Client: The target is a tyrosine-type recombinase/integrase from Pseudomonadota, and the binder is a nanobody. Each chain is numbered sequentially from its first residue as shown.

Target sequence: MFNHIWNTAREWGYTNSISPSTGVKKYKVQYRDIYVEDYILDKIYECASDDMKDIIDVAYLLGQRPIDVVKIHSTHIYDGLLHITQQKTGKKIRFEVIGRLSEIIKRRITEEKQWLFVNKWGRKLERRSLTDYFKETRKAAMEKYPELADEIAVVQMRDLRAKTATDISLKVDDQLARKQLGHSSSKTTQIYIRKDKPIKPIK

Starting nanobody: QVQLVESGGGLVQAGGSLRLSCAASGFISRISYMAWYRQAPGKEREWVAAIYLYLGVTKYADSVKGRFTISRDNAKNTVYLQMNSLKPEDTAVYYCYVGTSGGYWGQGTQVTVSA

Structure prediction before any mutation:
Amino acid sequence: MFNHIWNTAREWGYTNSISPSTGVKKYKVQYRDIYVEDYILDKIYECASDDMKDIIDVAYLLGQRPIDVVKIHSTHIYDGLLHITQQKTGKKIRFEVIGRLSEIIKRRITEEKQWLFVNKWGRKLERRSLTDYFKETRKAAMEKYPELADEIAVVQMRDLRAKTATDISLKVDDQLARKQLGHSSSKTTQIYIRKDKPIKPIK
Amino acid sequence: QVQLVESGGGLVQAGGSLRLSCAASGFISRISYMAWYRQAPGKEREWVAAIYLYLGVTKYADSVKGRFTISRDNAKNTVYLQMNSLKPEDTAVYYCYVGTSGGYWGQGTQVTVSA
Repeated sequence: MFNHIWNTAREWGYTNSISPSTGVKKYKVQYRDIYVEDYILDKIYECASDDMKDIIDVAYLLGQRPIDVVKIHSTHIYDGLLHITQQKTGKKIRFEVIGRLSEIIKRRITEEKQWLFVNKWGRKLERRSLTDYFKETRKAAMEKYPELADEIAVVQMRDLRAKTATDISLKVDDQLARKQLGHSSSKTTQIYIRKDKPIKPIK
Repeated sequence: QVQLVESGGGLVQAGGSLRLSCAASGFISRISYMAWYRQAPGKEREWVAAIYLYLGVTKYADSVKGRFTISRDNAKNTVYLQMNSLKPEDTAVYYCYVGTSGGYWGQGTQVTVSA
């Protein structure tokens, strides 16, 4: 009897897969359902150090997980492209090195073999350290804007990936949101879309 | 504080060409795509073309495929819409859109295609 490892989950987050070899149902996963509004992200960004601003921008523009952002290295940048192999899935994605991404890379990469993001000692920025720096930035924003503190307090770095997916899907195309996030199916992308698509009224 | 300046609209005969430009200025750090929309009199605003900056992907509405080309100039933060083989049904106000949720619209530029 191994089926009691289930957790109750909201209707939209269910997986119905059952392992035939054991008869044990997979854990039901409860998905985070927070969309970071632009005005909230702007307050956090305002309180961010220059380093944290660059990290926020890269995480949002690329829609990549924090672990994949801190792994960016100069050797992954060639032929005008940034090459990312996602840690969680092994999926490979290429991004054009243009616009804000290009500006960040040109400013930060000064040597042939170098991590894009480094700590205060010049070493690879670890994902845990990034998480801690983001919490400090968020705390500063909560203190400066106490009327927004509850909305700011719930924001996590991983929510930028969901914001990217939602923003792309709302404007044009679920399939492009899937490609940006590196998902193999549209169902996985829908987990990250955190606002209903509007009926496209023109008036 | 992003400002969008559209240009290149006007009156053209059917079969002719126009090139629309949209220059973006101001703070634009979170812009991930640029697009053109259009709105004919009495109709809903419709998407025409988009370019997704970091994926390097362009997409077009079926009604304009093969006739319109979206492109960009990274040095000038400018997006273009090259419109060839224009038809009277392409007559509309064309709007530039830049950004994501809470993005920025241009004021629009009129394109009129005479028979």

Everything said here about structure or binding is a model's prediction, not a laboratory measurement.

Client: Start with Arg30, in the first binding loop, CDR1. What does Arg30→Ala do to the starting sequence, which is the first working design?

Consultant: The mutant is predicted to bind far worse, so the starting sequence stays. In the working design, Arg30 forms a salt bridge with the target's Asp42 and rests against its Leu41 and Tyr60. Alanine has no charge and little bulk, which probably explains the loss. The model no longer places this mutant on the target with any confidence, so it offers no new contacts to read.

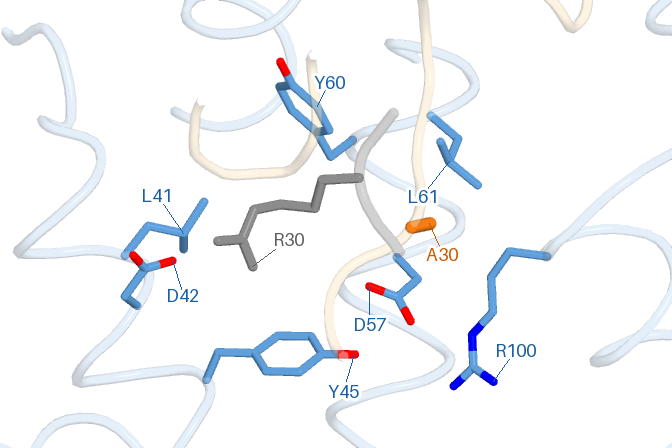
Arg30→Ala, with the old side chain in gray, the new one in orange and target residues including Leu41, Asp42 and Tyr60 in blue. Here and below, any dashes link polar atoms that lie close in one sampled model; the text follows the consensus of the predictions, so the two can differ.

Client: What if the replacement keeps some bulk, as in Arg30→Leu?

Consultant: It sharply diminishes predicted binding, and arginine stays. Leucine could in principle still lie against the target's Leu41 and Tyr60, but it cannot pair with the negative charge of Asp42. That missing charge is the likely problem, though the mutant's placement is too uncertain to show what leucine touches.

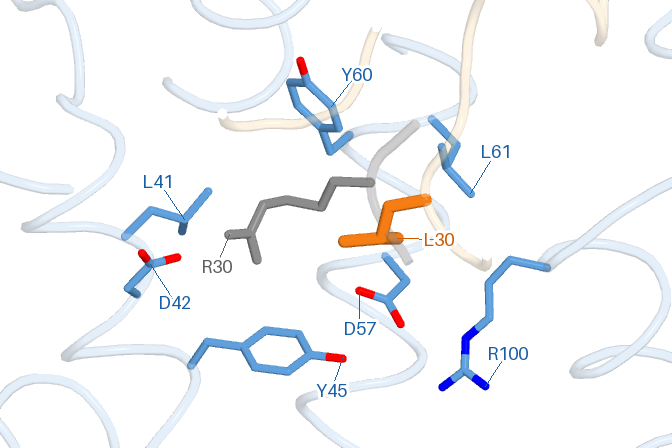
Arg30→Leu, drawn with the target's Leu41, Asp42, Asp57 and Tyr60.

Client: Move to CDR2, the second loop. How does Tyr54→Asp fare?

Consultant: The modelled interaction becomes much weaker, and Tyr54 is kept. This tyrosine sits among the target's Leu61, Leu62, Ile98 and Leu101. It also makes a backbone-to-backbone hydrogen bond with Glu96, and its side chain bonds to the backbone of Arg100. Aspartate is small and charged, a poor match for such a greasy setting, and the model finds no dependable position for the mutant.

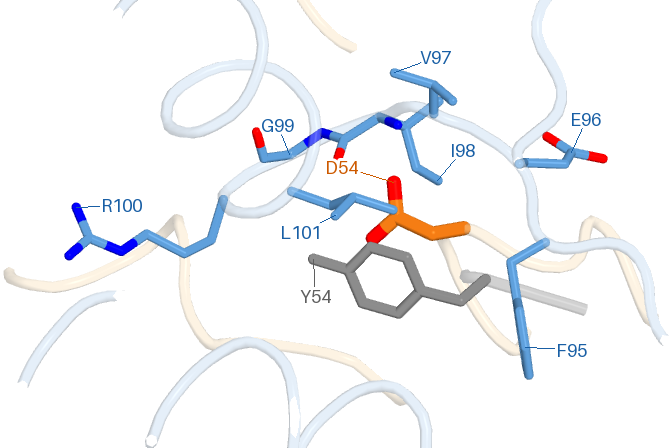
Tyr54→Asp, laid onto the earlier design's pose, with the target's Phe95, Glu96, Ile98, Arg100 and Leu101.

Client: Back at position 30, Arg30→Lys preserves the positive charge. Is that enough?

Consultant: No, the mutant is predicted to bind far more weakly, and the working design is unchanged. Lysine could still attract the target's Asp42, so charge alone does not seem to satisfy this site. Arginine's larger charged group may matter too, but with no reliable pose for the mutant, that remains an inference.

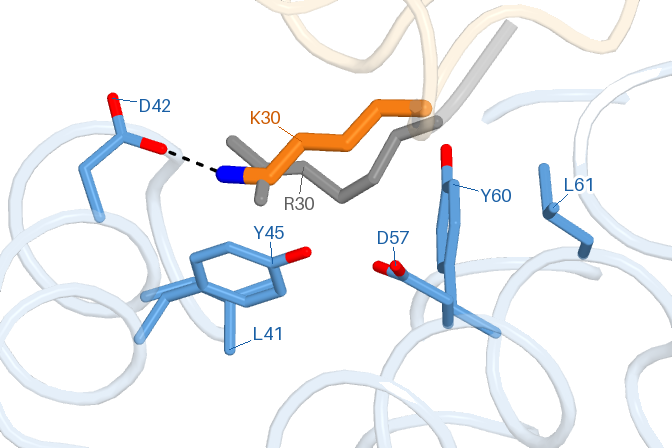
Arg30→Lys, shown beside the target's Leu41, Asp42, Asp57 and Tyr60.

Client: And Tyr54→Ser, a small polar replacement without a charge?

Consultant: It underperforms badly in silico, so tyrosine remains. Serine is too small to fill the space among the target's Leu61, Leu62, Ile98 and Leu101 as tyrosine does. Since aspartate also fails here, the loss of the large aromatic ring is a plausible shared cause. Again, the model cannot settle on how the mutant would sit.

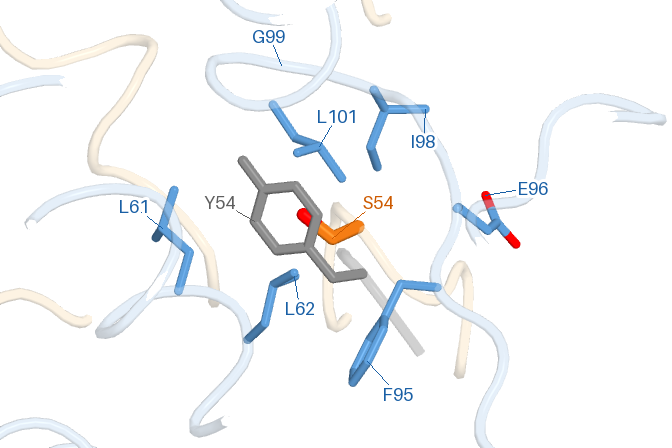
Tyr54→Ser, laid onto the earlier design's pose, near the target's Leu61, Leu62, Ile98 and Leu101.

Client: Now CDR3, the third loop. What follows from Thr100→Ser?

Consultant: Predicted binding is about the same, and the replacement is not carried forward. Thr100 hydrogen-bonds to the target's Tyr60 and touches both Tyr60 and Asp167. Ser100 makes only slight contact with Asp38 and Tyr60, and the whole pose shifts. Serine is also small and polar, which may be why the change is tolerated.

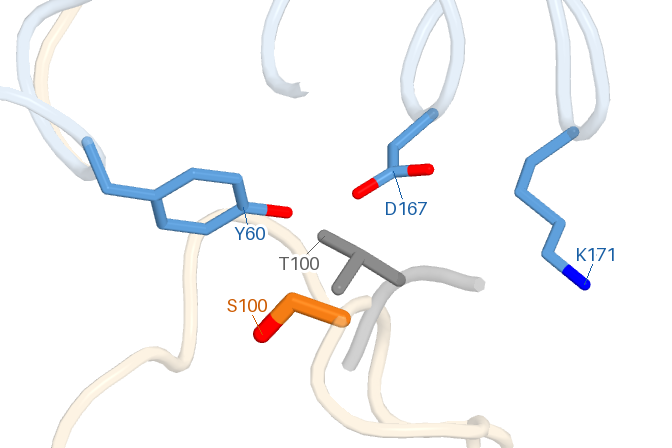
Thr100→Ser, with the target's Tyr60, Asp167 and Lys171.

Client: Position 30 once more: what about Arg30→Pro?

Consultant: The mutant is predicted to bind worse, and Arg30 stays in place. Proline can neither form the salt bridge with the target's Asp42 nor reach out as arginine does. Its rigid ring may also disturb the loop. The predicted placement is not trustworthy enough to separate these possibilities.

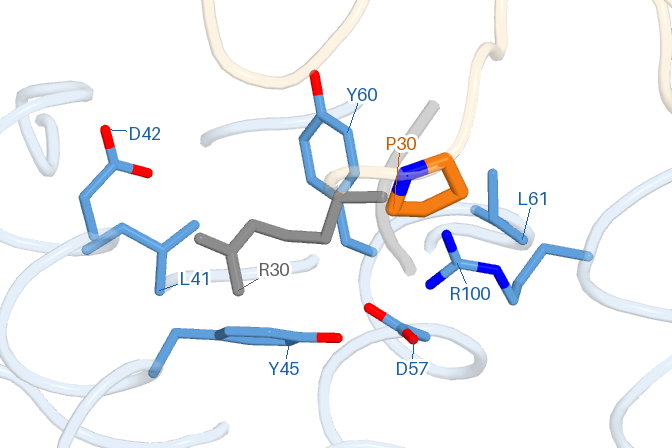
Arg30→Pro, with target residues including Leu41, Asp42, Tyr60 and Leu61.

Client: Phe27 is also in CDR1. Does Phe27→Tyr, which adds a hydroxyl group to the ring, change anything?

Consultant: Hardly: the modelled interaction is about as strong as before, and the working design keeps phenylalanine. Phe27 lies against the target's Tyr45, whereas Tyr27 holds no steady contact with the target and the pose shifts. The contact with Tyr45 therefore seems dispensable in the model.

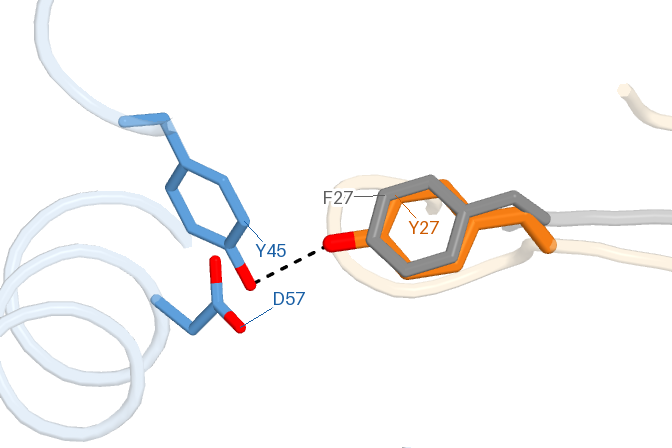
Phe27→Tyr, drawn near the target's Tyr45 and Asp57.

Client: Tyr33→Phe does the reverse, removing a hydroxyl in CDR1. What is the result?

Consultant: The mutant is predicted to bind about as well as the working design, which stays as it is. Both Tyr33 and Phe33 rest against the target's Lys171, so the hydroxyl appears to add little. The pose moves somewhat, and the binder's Tyr52 gains contact with the target's Ile168, without a clear benefit.

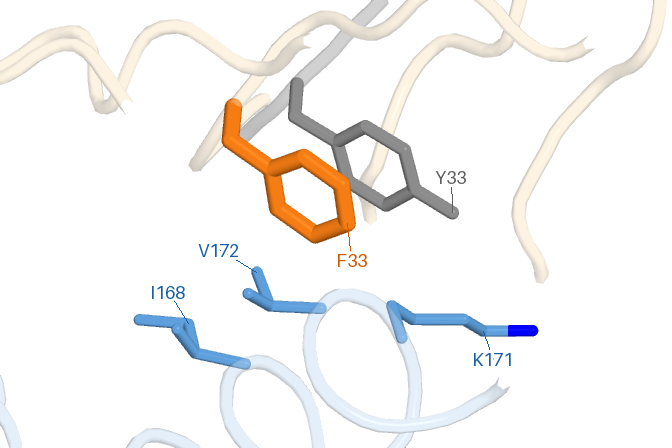
Tyr33→Phe, with the target's Ile168, Lys171 and Val172.

Client: Tyr52 is in CDR2. What happens with Tyr52→Arg?

Consultant: Predicted binding drops steeply, and tyrosine is retained. Tyr52 lies against the target's Leu176, a greasy partner that gives a charged arginine little reward. That mismatch is a reasonable explanation, but the model has no secure pose from which to confirm it.

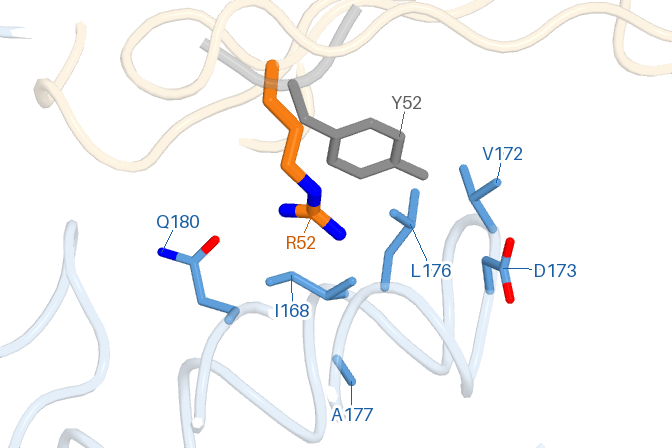
Tyr52→Arg, laid onto the earlier design's pose, near the target's Ile168, Val172, Asp173 and Leu176.

Client: Does Arg30→Gln work, keeping a polar side chain but dropping the charge?

Consultant: It is predicted to bind much worse, so Arg30 is kept. Glutamine is polar but neutral, so it cannot replace the salt bridge with the target's Asp42. The result fits a need for positive charge at this position, although the mutant's own contacts cannot be read reliably.

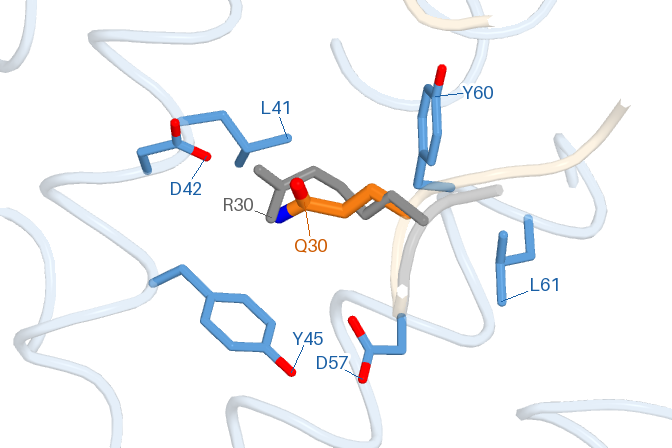
Arg30→Gln, beside the target's Leu41, Asp42, Asp57 and Tyr60.

Client: And an aromatic ring there, Arg30→Phe?

Consultant: That mutant falls far behind the working design in silico, which is left untouched. Phenylalanine has the bulk to meet the target's Leu41 and Tyr60, but no charge for Asp42. Size without charge seems insufficient, just as with leucine, and here too the model is unsure where the mutant sits.

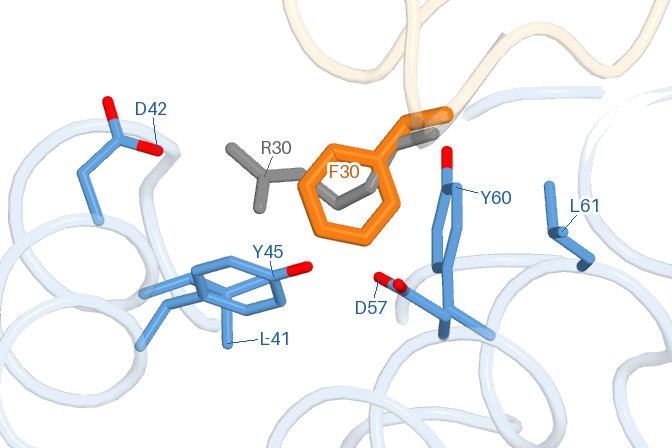
Arg30→Phe, with the target's Leu41, Asp42, Tyr60 and Leu61.

Client: Next to it is Ile31. How does Ile31→Thr turn out?

Consultant: The modelled interaction gets much weaker, and isoleucine stays. The contacts do not explain why: Ile31 only grazes the target's Leu61. Threonine is more polar, which may matter to the loop itself, but the lack of a confident pose leaves the cause open.

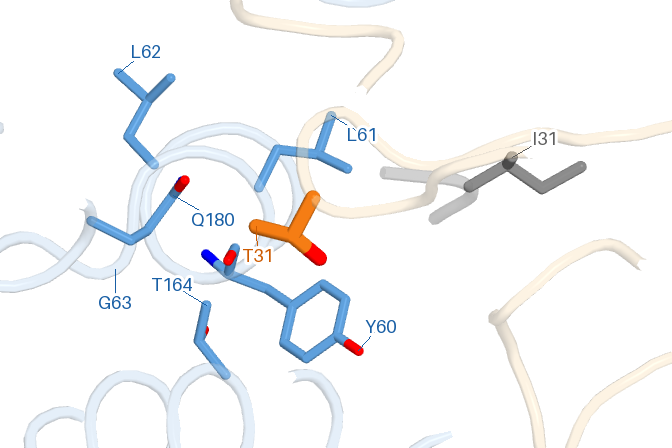
Ile31→Thr, laid onto the earlier design's pose, with the target's Tyr60, Leu61, Leu62 and Thr164.

Client: Then Ser32→Leu, still in CDR1: what does a greasy replacement do there?

Consultant: It is predicted to boost binding, so Leu32 joins the working design. Ser32 makes only passing contact with the target's Leu61. Leu32 lies against Tyr60, Leu61, Thr164 and Ile168, and the pose shifts. A larger, greasy side chain probably makes better use of this mostly nonpolar surface.

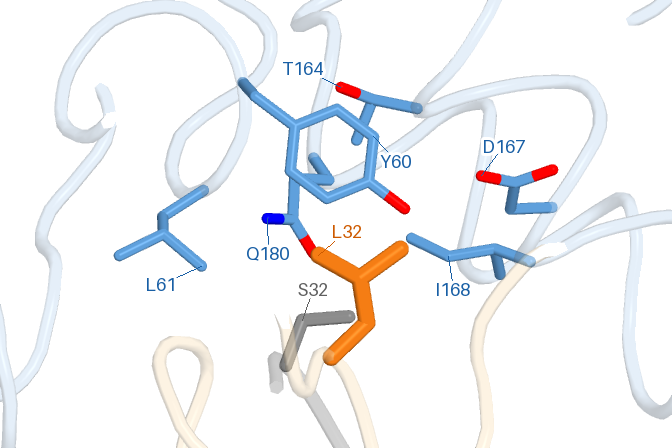
Ser32→Leu, with the target's Tyr60, Leu61, Thr164 and Ile168.

Client: With Leu32 in place, what does Tyr52→Leu do?

Consultant: The mutant outperforms the working design in silico and replaces it. Tyr52 touches the target's Val172 and Leu176, while Leu52 meets Ile168, Leu176 and Gln180. As the pose shifts, the binder's Tyr33 trades Lys171 for Ile168, Leu53 gains Ile98 and Tyr54 gains Phe95. Leucine's smaller, greasy side chain may suit this patch, but the rearrangement could contribute as well.

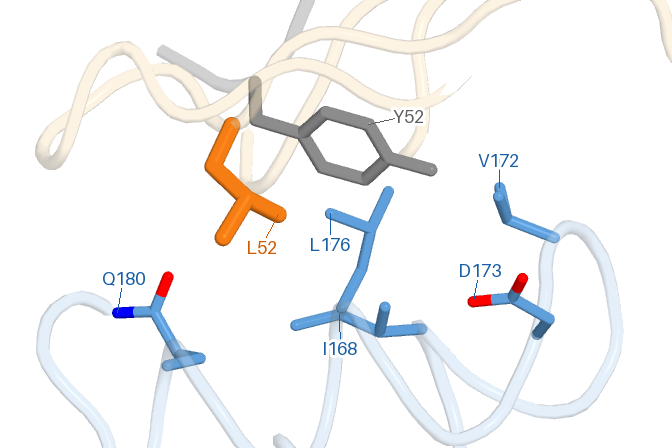
Tyr52→Leu, with the target's Ile168, Val172, Leu176 and Gln180.

Client: Now that the design carries Leu32 and Leu52, how does Tyr33→Leu compare?

Consultant: It is predicted to bind more tightly, and Leu33 is carried forward. Tyr33 contacts the target's Ile168 and Val172; Leu33 keeps only Ile168. Elsewhere, the binder's Arg30 gains Leu61 and Thr100 gains Tyr60, while Leu32 gives up Ile168. Leucine may simply be a better size beside Ile168, though the contacts do not settle the matter.

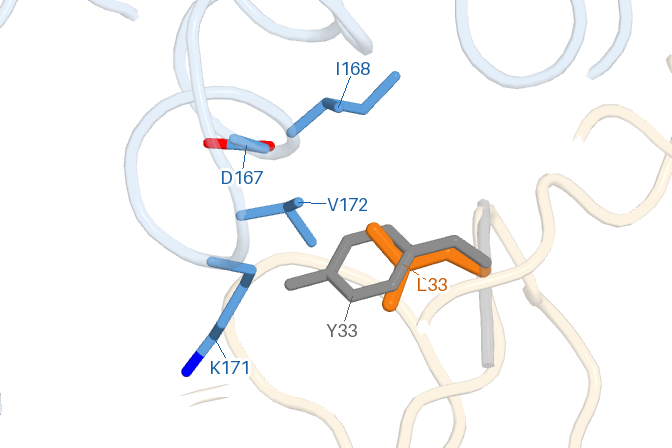
Tyr33→Leu, with the target's Asp167, Ile168, Lys171 and Val172.

Client: Position 52 now holds leucine. What does the much larger Leu52→Trp bring?

Consultant: Predicted binding is worse, so Leu52 stays. Trp52 adds a hydrogen bond to the backbone of the target's Ile168 and still touches Ile168 and Leu176, but loses Gln180. The pose shifts, with contacts won and lost elsewhere: the binder's Arg30 loses Leu61, Leu53 loses Ile98 and Tyr54 loses Leu62. Tryptophan's bulk may force that trade.

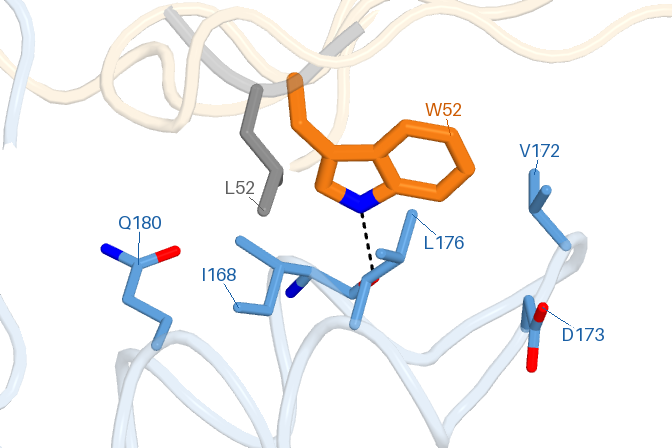
Leu52→Trp, with the target's Ile168, Val172, Leu176 and Gln180.

Client: Which design is the best overall, and how does it compare with the start?

Consultant: It is the one carrying Ser32→Leu + Tyr52→Leu + Tyr33→Leu, predicted to bind far better than the starting sequence.

Best design: QVQLVESGGGLVQAGGSLRLSCAASGFISRILLMAWYRQAPGKEREWVAAILLYLGVTKYADSVKGRFTISRDNAKNTVYLQMNSLKPEDTAVYYCYVGTSGGYWGQGTQVTVSA

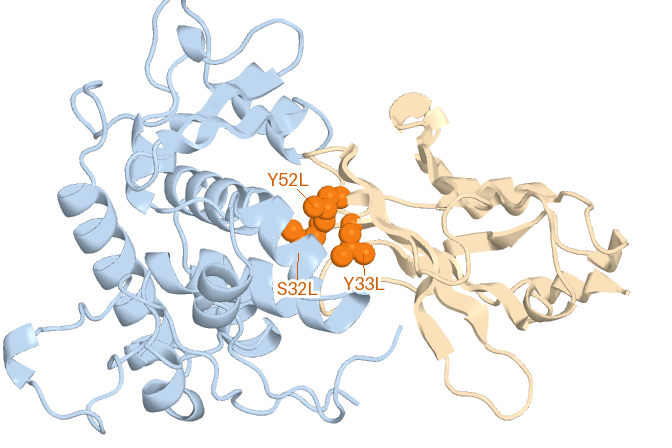
The whole final complex, with the target in pale blue, the binder in pale orange and the side chains that differ from the start as orange spheres.

Client: So what does this target want from a binder?

Consultant: The predictions favor arginine at position 30, facing the target's acidic Asp42 and, in the final model, Asp57 as well. Neutral replacements fail there, and so does lysine, so avoid assuming that any positive charge will do.

At position 54 they favor a large aromatic side chain that can also hydrogen-bond. Tyrosine fills the greasy pocket around Leu61, Leu62, Ile98 and Leu101; small or acidic replacements are best avoided.

Positions 32, 33 and 52 favor leucine against the surface around Tyr60, Leu61, Ile168 and Leu176. At 52, arginine and tryptophan both look unfavorable. The gains at 52 and 33 appear only on top of earlier changes, so their value alone is unknown.

Keep Ile31 too, although its contacts do not show why it matters. Positions 27 and 100 seem more forgiving, at least of the single close relative tried at each.